# Mutating a nanobody against a C1q domain-containing protein

The target is a C1q domain-containing protein from Potamilus streckersoni.

Target sequence: MCGANPVSFSVYLAHYTTHLGDHQVIKYDGVLTNEGNGYNPITGIFTCPEEGLYLFSFFTATLNEHKTWVELVVDGAGVSHAVSEGVRGGHDDQGGNVAILRIRAGQSVWIAIHGGADAELDSLDGYRHVTFSGVRLSG

Starting nanobody, numbered sequentially along the chain: EVQLVESGGGLVQTGGSLRLSCTASGSTSSLGFMGWYRQVPGTQYELVAGISLTGGTLYEDSVKGRFTISRDNAKNTLYLQMNSLKPEDTGMYYCAGFFIFSGGVSWGQGTQVTVSS

In silico complex, binder last:
């Protein structure tokens, strides 16, 4: 286990993002960790380099009367959801979820907008509210 | 190194169909997610459709139901079946392959699709 190839990533959205459409992939452009190079910031997609049991966590955030639903997607199948809803008057909201899933080598995993149009994500390089992380727990 | 070569573009009337192909050569064993992109002049590339190594698909909303992406891993070939074509589908279509272990991307040179009224 200690000599195995580590697979993990922790990424965040570094820019306030607007006008996201249904099923649009969130392209996390801030990279804290990307062991094994499974996460690609050009696509926003993690492609599993080594089969195993994985933990994924993801968070969304909104402000100013916006409601955003997001979905953890494995090879096109939605498996988990999170929501945030900001309110008038500058109230921020953040929601998130965690899933533990067996992932085969070559499968791709991403976070997408789930239902609704014109979604917003409240995240900045200095205020990293919108995040996506994964780690291989075991083979 | 991986080289990607697209083919299958051309001129077609509204309502017609085209099938794009992209063949990968070289060190292809590290390719994971692959996709078809089109470029809006003066802006960023737009993902049209993507497919994982294991067959999971992703489509832009405007093409969903009309386009079908597929891949043949034995032939290292990516396909895009484009049906019910509209003038707004006109553009340069690029194949992209994303590397699993090293990261990064390889791009083809593109193939032109023109949909006439």
């Amino acid at each position: 286990m200690c000599g195995a190839n580590p697979v993990s990533f922790s990424v965040y959205l570094a820019h306030y993002t607007t006008h996201l459409g249904d099923h649009q992939v969130i392209k996390y452009d801030g990279v804290l960790t990307n062991e094994g190079n499974g996460y690609n910031p050009i696509t926003g997609i993690f492609t599993c380099p080594e089969e195993g049991l994985y933990l994924f966590s993801f968070f969304t955030a909104t402000l100013n009367e916006h409601k955003t639903w997001v979905e953890l997607v494995v090879d096109g199948a939605g498996v988990s959801h999170a929501v945030s809803e900001g309110v008038r008057g500058g109230h921020d909201d953040q929601g998130g979820n965690v899933a533990i899933l067996r992932i085969r080598a070559g499968q791709s995993v991403w976070i997408a907008i789930h239902g609704g149009a014109d979604a917003e994500l409240d995240s900045l390089d200095g205020y990293r509210h919108v995040t996506f992380s994964g780690v291989r727990l075991s083979g | 190194e991986v080289q990607l070569v697209e083919s299958g573009g051309g001129l077609v009337q509204t309502g017609g169909s085209l099938r794009l192909s992209c063949t990968a050569s070289g060190s292809t064993s590290s390719l994971g997610f692959m996709g078809w992109y089109r470029q809006v002049p003066g802006t960023q590339y737009e993902l049209v459709a993507g497919i994982s190594l294991t067959g999971g698909t992703l489509y832009e909303d405007s093409v969903k139901g009309r386009f079908t992406i597929s891949r043949d891993n034995a032939k290292n070939t990516l396909y895009l079946q484009m049906n019910s074509l509209k003038p707004e589908d006109t553009g340069m279509y690029y194949c992209a392959g994303f590397f699993i272990f090293s990261g990064g991307v390889s791009w083809g040179q593109g193939t032109q699709v023109t949909v006439s009224s």

Every structure and outcome here reflects a computer's prediction of the interface, and none comes from a laboratory measurement.

## L58Y

The starting nanobody is our template, the best design so far. Its L58, in CDR2, rests against the target's V25 and W110. Does L58Y weaken or strengthen the predicted grip?

It weakens it greatly. The mutant cannot be placed on the target with confidence, so we keep leucine. A compact, greasy side chain probably suits this patch better than a long, rigid ring with a polar tip.

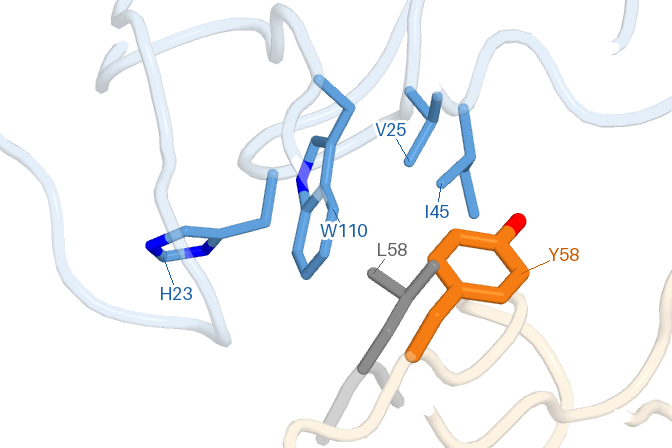
L58Y near the target's H23, V25, I45 and W110, with the old side chain gray, the new one orange and target residues blue. Dashes in these pictures mark polar contacts in a single prediction; the text goes by what most predictions agree on, which may be fewer bonds.

## T54L

In CDR2, T54 hydrogen-bonds to the target's D75 and lies against G106 and Q107. What does T54L do to the strength of the complex?

The modelled complex is far weaker, and threonine stays. Leucine touches the target's R104 and G106 but has no hydroxyl to offer D75. That lost bond is a likely cause.

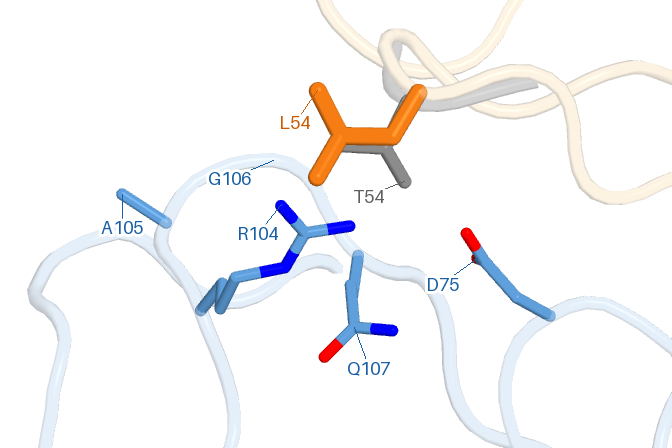
T54L with the target's D75, R104, A105, G106 and Q107.

## F33Y

F33, in CDR1, presses on the target's I45. Is F33Y predicted to strengthen or weaken binding?

To weaken it sharply, leaving no reliable pose, so the template stands. Tyrosine adds only a hydroxyl, which suggests a snug, nonpolar site with little room for one.

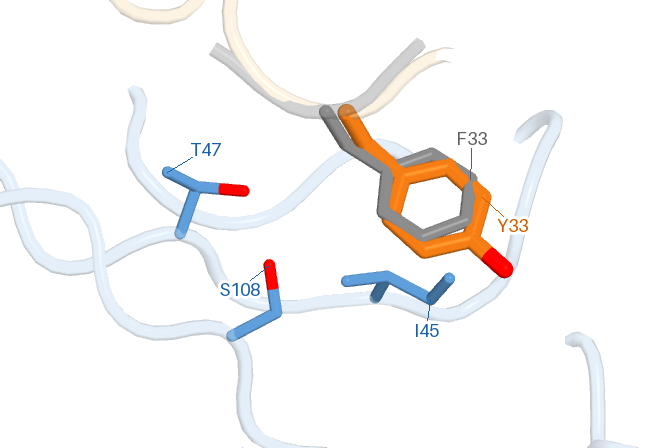
F33Y with the target's I45, T47 and S108.

## L53H

The template's L53, in CDR2, sits on G106 of the target. Would you call L53H a gain, a loss or neutral for binding?

A large predicted loss, and we discard it. No convincing arrangement of the complex emerges. Glycine leaves its backbone exposed, and leucine may cover that surface better than a polar ring can.

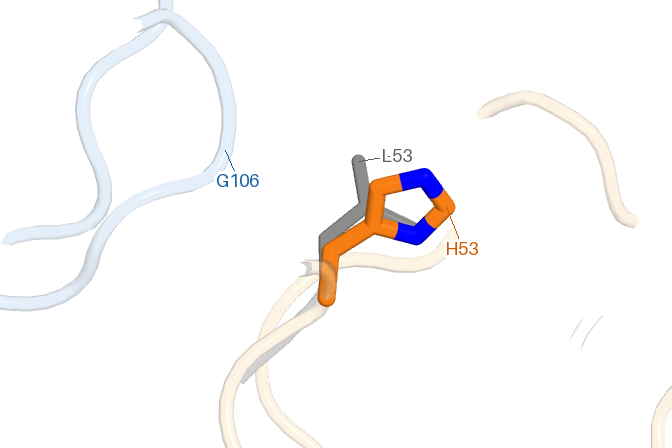
L53H beside the target's G106.

## T57Y

T57, also in CDR2, only grazes the target's D75, G76 and W110. Does the T57Y mutant lose affinity?

Yes, predicted affinity falls, and threonine remains. Tyrosine brushes the same three residues just as lightly, so the contacts do not explain the drop.

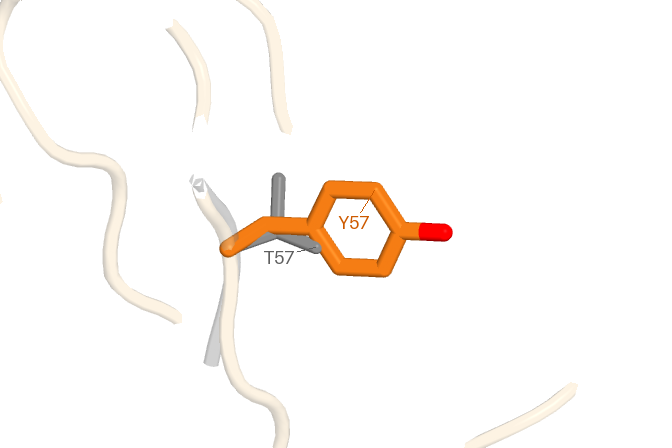
T57Y, with no target residue near enough to be drawn.

## F33A

Return to the nanobody's F33 and its contact with the target's I45. What affinity change should we expect from F33A?

A steep predicted decrease, with no trustworthy pose. A methyl group presumably cannot fill the space the ring occupied, and we keep phenylalanine.

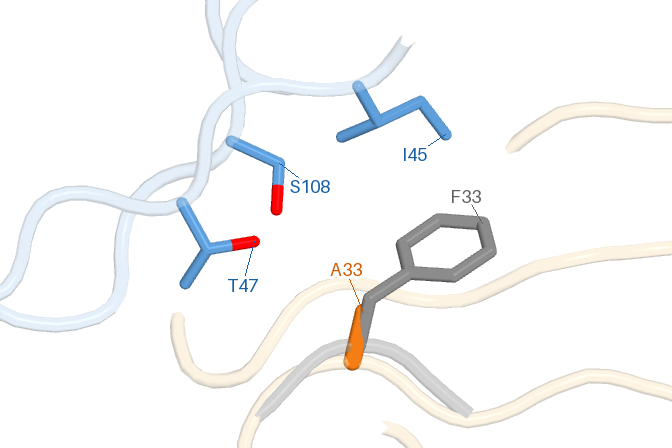
F33A laid onto the template's pose, with the target's I45, T47 and S108.

## F33L

F33L puts a branched hydrocarbon in place of the ring that meets the target's I45. Does that loosen or tighten the grip?

It loosens the computed grip severely, again without a dependable pose, and the template is unchanged. Being hydrophobic is apparently not enough here: the ring's size and flat shape seem to matter too.

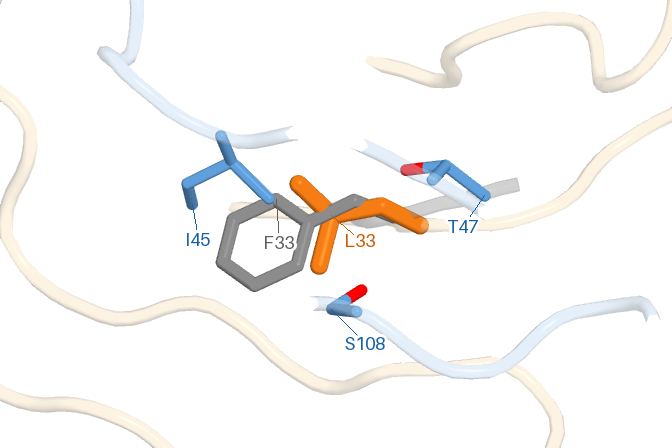
F33L with the target's I45, T47 and S108.

## S52R

S52, in CDR2, makes a hydrogen bond to the target's D75. What does S52R do to the strength of the complex?

It is predicted to weaken it drastically, so serine stays. Arginine could in principle pair with aspartate, yet the mutant finds no credible fit. Its long side chain probably overfills the site.

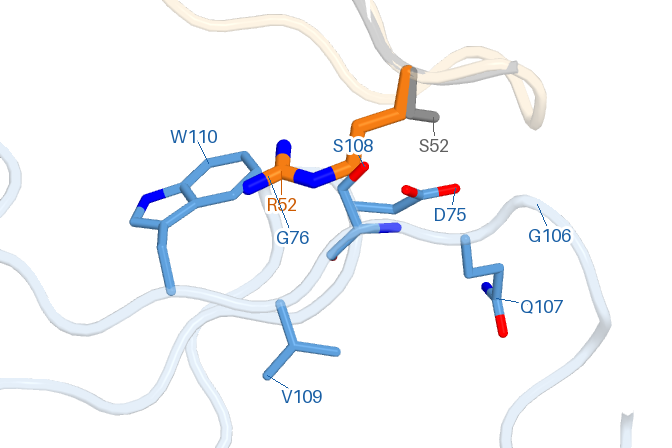
S52R laid onto the template's pose, with target residues including D75, G106, S108 and W110.

## F101G

In CDR3, F101 leans on the target's P49 and makes a backbone hydrogen bond to N37. Is F101G predicted to strengthen or weaken binding?

To strengthen it, and this mutant becomes the template. The bond to N37 survives, while this position's contact with P49 goes. Glycine may let the loop settle more comfortably, although the contacts alone do not account for the gain.

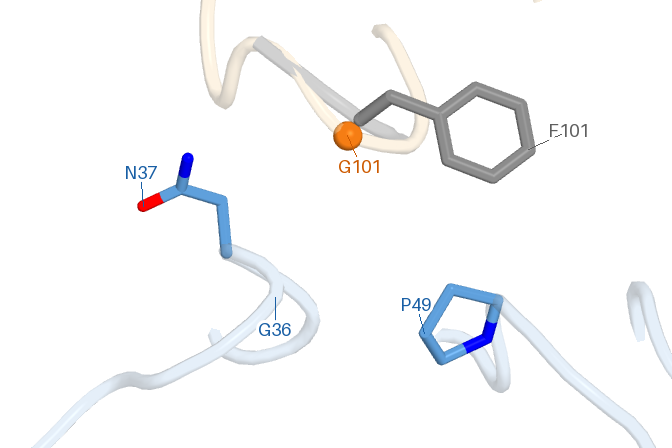
F101G with the target's G36, N37 and P49.

## V105Q

On the F101G template, V105 of CDR3 touches the target's I42. Is V105Q a gain, a loss or neutral?

A predicted gain, so the template now carries F101G/V105Q. Glutamine keeps the contact with I42 and adds a hydrogen bond to the target's N40. The likely advantage is a side chain that can lie along a nonpolar neighbor and still reach a polar one.

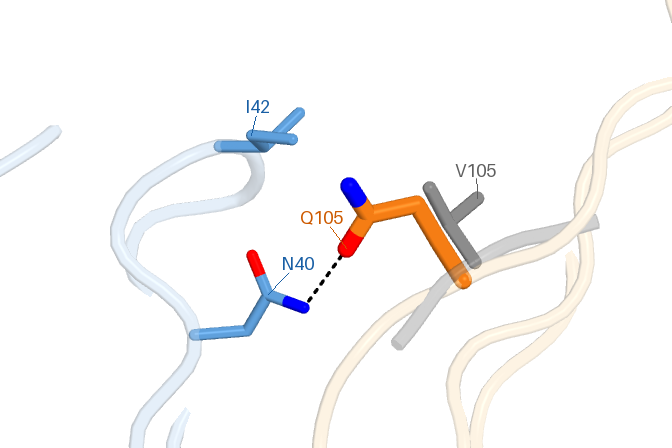
V105Q with the target's N40 and I42.

## T54H

The template's T54 still bonds to the target's D75 and touches G106 and Q107. Does the T54H mutant lose affinity?

Yes, modelled affinity drops, and we keep threonine. Histidine contacts the target's R104, G106 and Q107 and hydrogen-bonds to the backbone of A105, but gives up D75. Two other hydrogen bonds vanish: one between the backbones of the nanobody's L53 and the target's G106, and one from the nanobody's D61 to the target's H23. As with leucine, a larger residue's new contacts do not seem to replace the bond to D75.

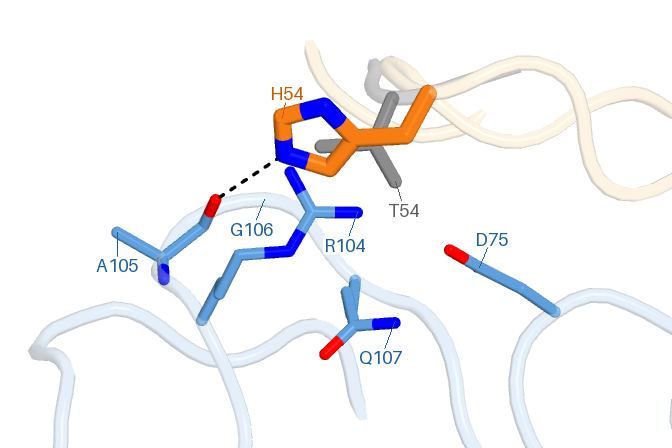
T54H with the target's D75, R104, A105, G106 and Q107.

## S52E

Consider again the nanobody's S52, bonded to the target's D75. What is the expected affinity change for S52E?

A large predicted decrease, and the mutation is dropped. The complex has no well-defined pose. Glutamate would bring a negative charge toward aspartate, but arginine fares badly too, so size is probably the shared problem.

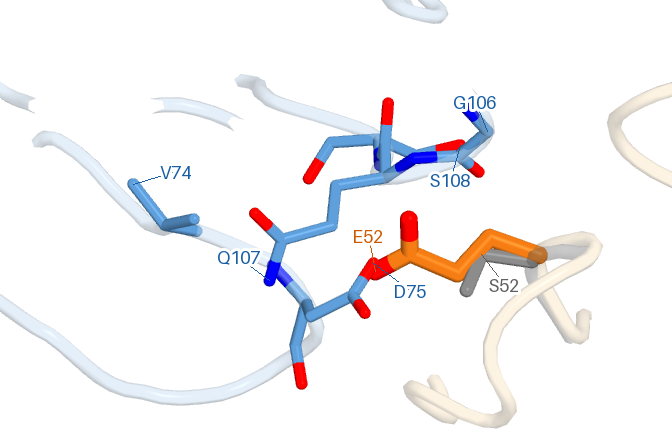
S52E laid onto the template's pose, with the target's V74, D75, G106, Q107 and S108.

## F98Y

In the current template, F98 of CDR3 lies against the target's N40 and T43. Does F98Y weaken or strengthen the grip?

Neither: the predicted grip is essentially unchanged, and the template keeps phenylalanine. Tyrosine hydrogen-bonds to the backbone of the target's N37 and Y39, and touches Y39 and N40. The nanobody's F33 and Y37 gain contacts with the target's S108 and T43, respectively, while its Q105 loses the target's I42. These changes may roughly cancel.

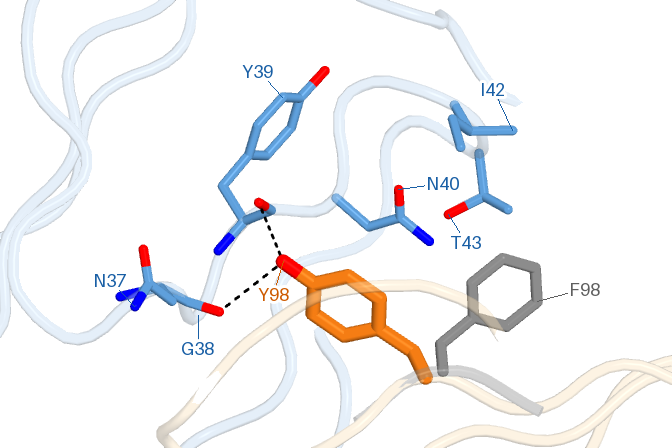
F98Y with the target's N37, G38, Y39, N40, I42 and T43.

## F33S

F33S places a small, polar side chain where the nanobody's ring meets the target's I45. What does it do to the strength of the complex?

The computed complex is much weaker and its pose uncertain, so F33 stays. Serine offers little nonpolar surface. Taken with tyrosine, alanine and leucine, it points to a site closely matched to phenylalanine.

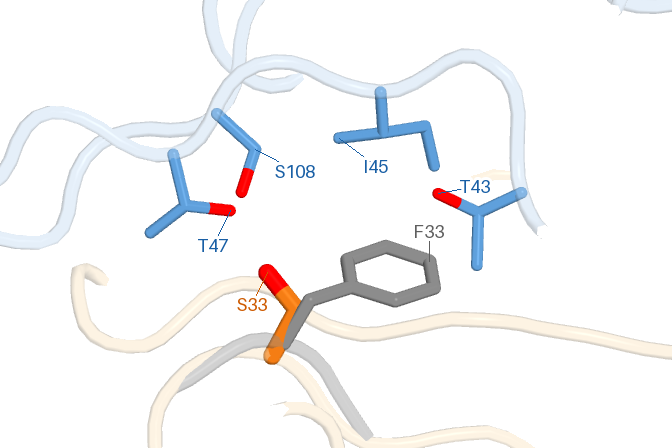
F33S laid onto the template's pose, with the target's T43, I45, T47 and S108.

## S52N

S52N swaps the hydroxyl that bonds to the target's D75 for an amide. Is it predicted to strengthen or weaken binding?

To weaken it greatly, with no secure placement, and we retain serine. Asparagine is neutral and can donate hydrogen bonds, so even a modest increase in size, or a shift in the donor's position, appears costly.

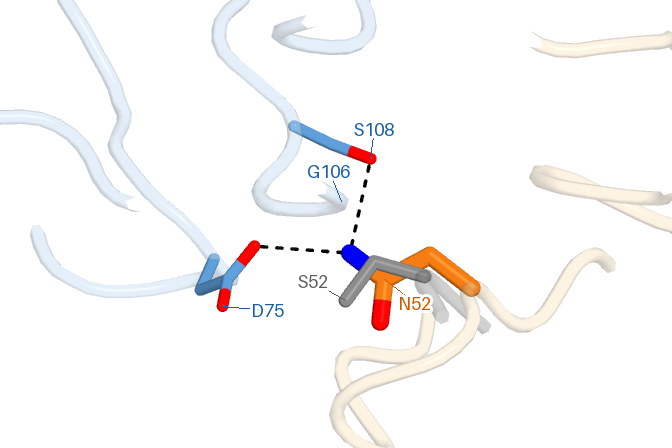
S52N with the target's D75, G106 and S108.

## What this target wants

The best design is F101G/V105Q, with a confidently modelled interface and far stronger predicted binding than the starting nanobody.

Its sequence: EVQLVESGGGLVQTGGSLRLSCTASGSTSSLGFMGWYRQVPGTQYELVAGISLTGGTLYEDSVKGRFTISRDNAKNTLYLQMNSLKPEDTGMYYCAGFFIGSGGQSWGQGTQVTVSS

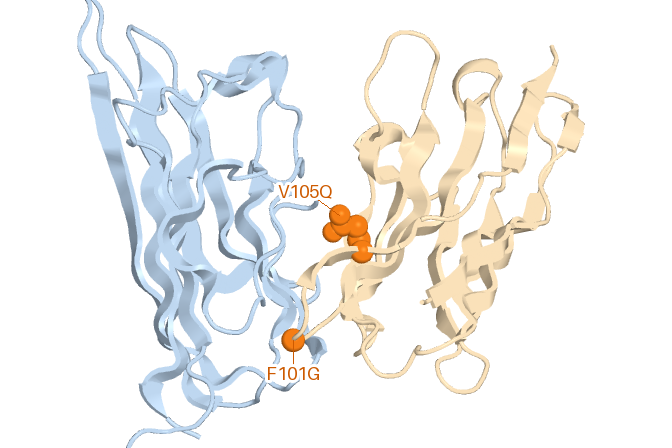
The final complex, with the target pale blue, the nanobody pale orange and the side chains that differ from the start as orange spheres.

The predictions favor small hydroxyl side chains at nanobody positions 52 and 54, both bonded to the target's D75. They also favor closely fitted nonpolar ones: F33 on the target's I45, L53 on its G106, and L58 on its V25 and W110. The framework residues D61 and K64 bond to the target's H23, though D61 sits near the like charge of the target's D22; neither position was varied.

CDR3 looks more adaptable. There the predictions favor glycine at 101, keeping the backbone bond to the target's N37, and glutamine at 105, reaching its N40 and I42. Either phenylalanine or tyrosine serves at 98, and the untested I100 rests on the target's T47 and P49. The predictions argue against replacing F33, enlarging 52 or 54, or putting polar rings at 53, 57 or 58.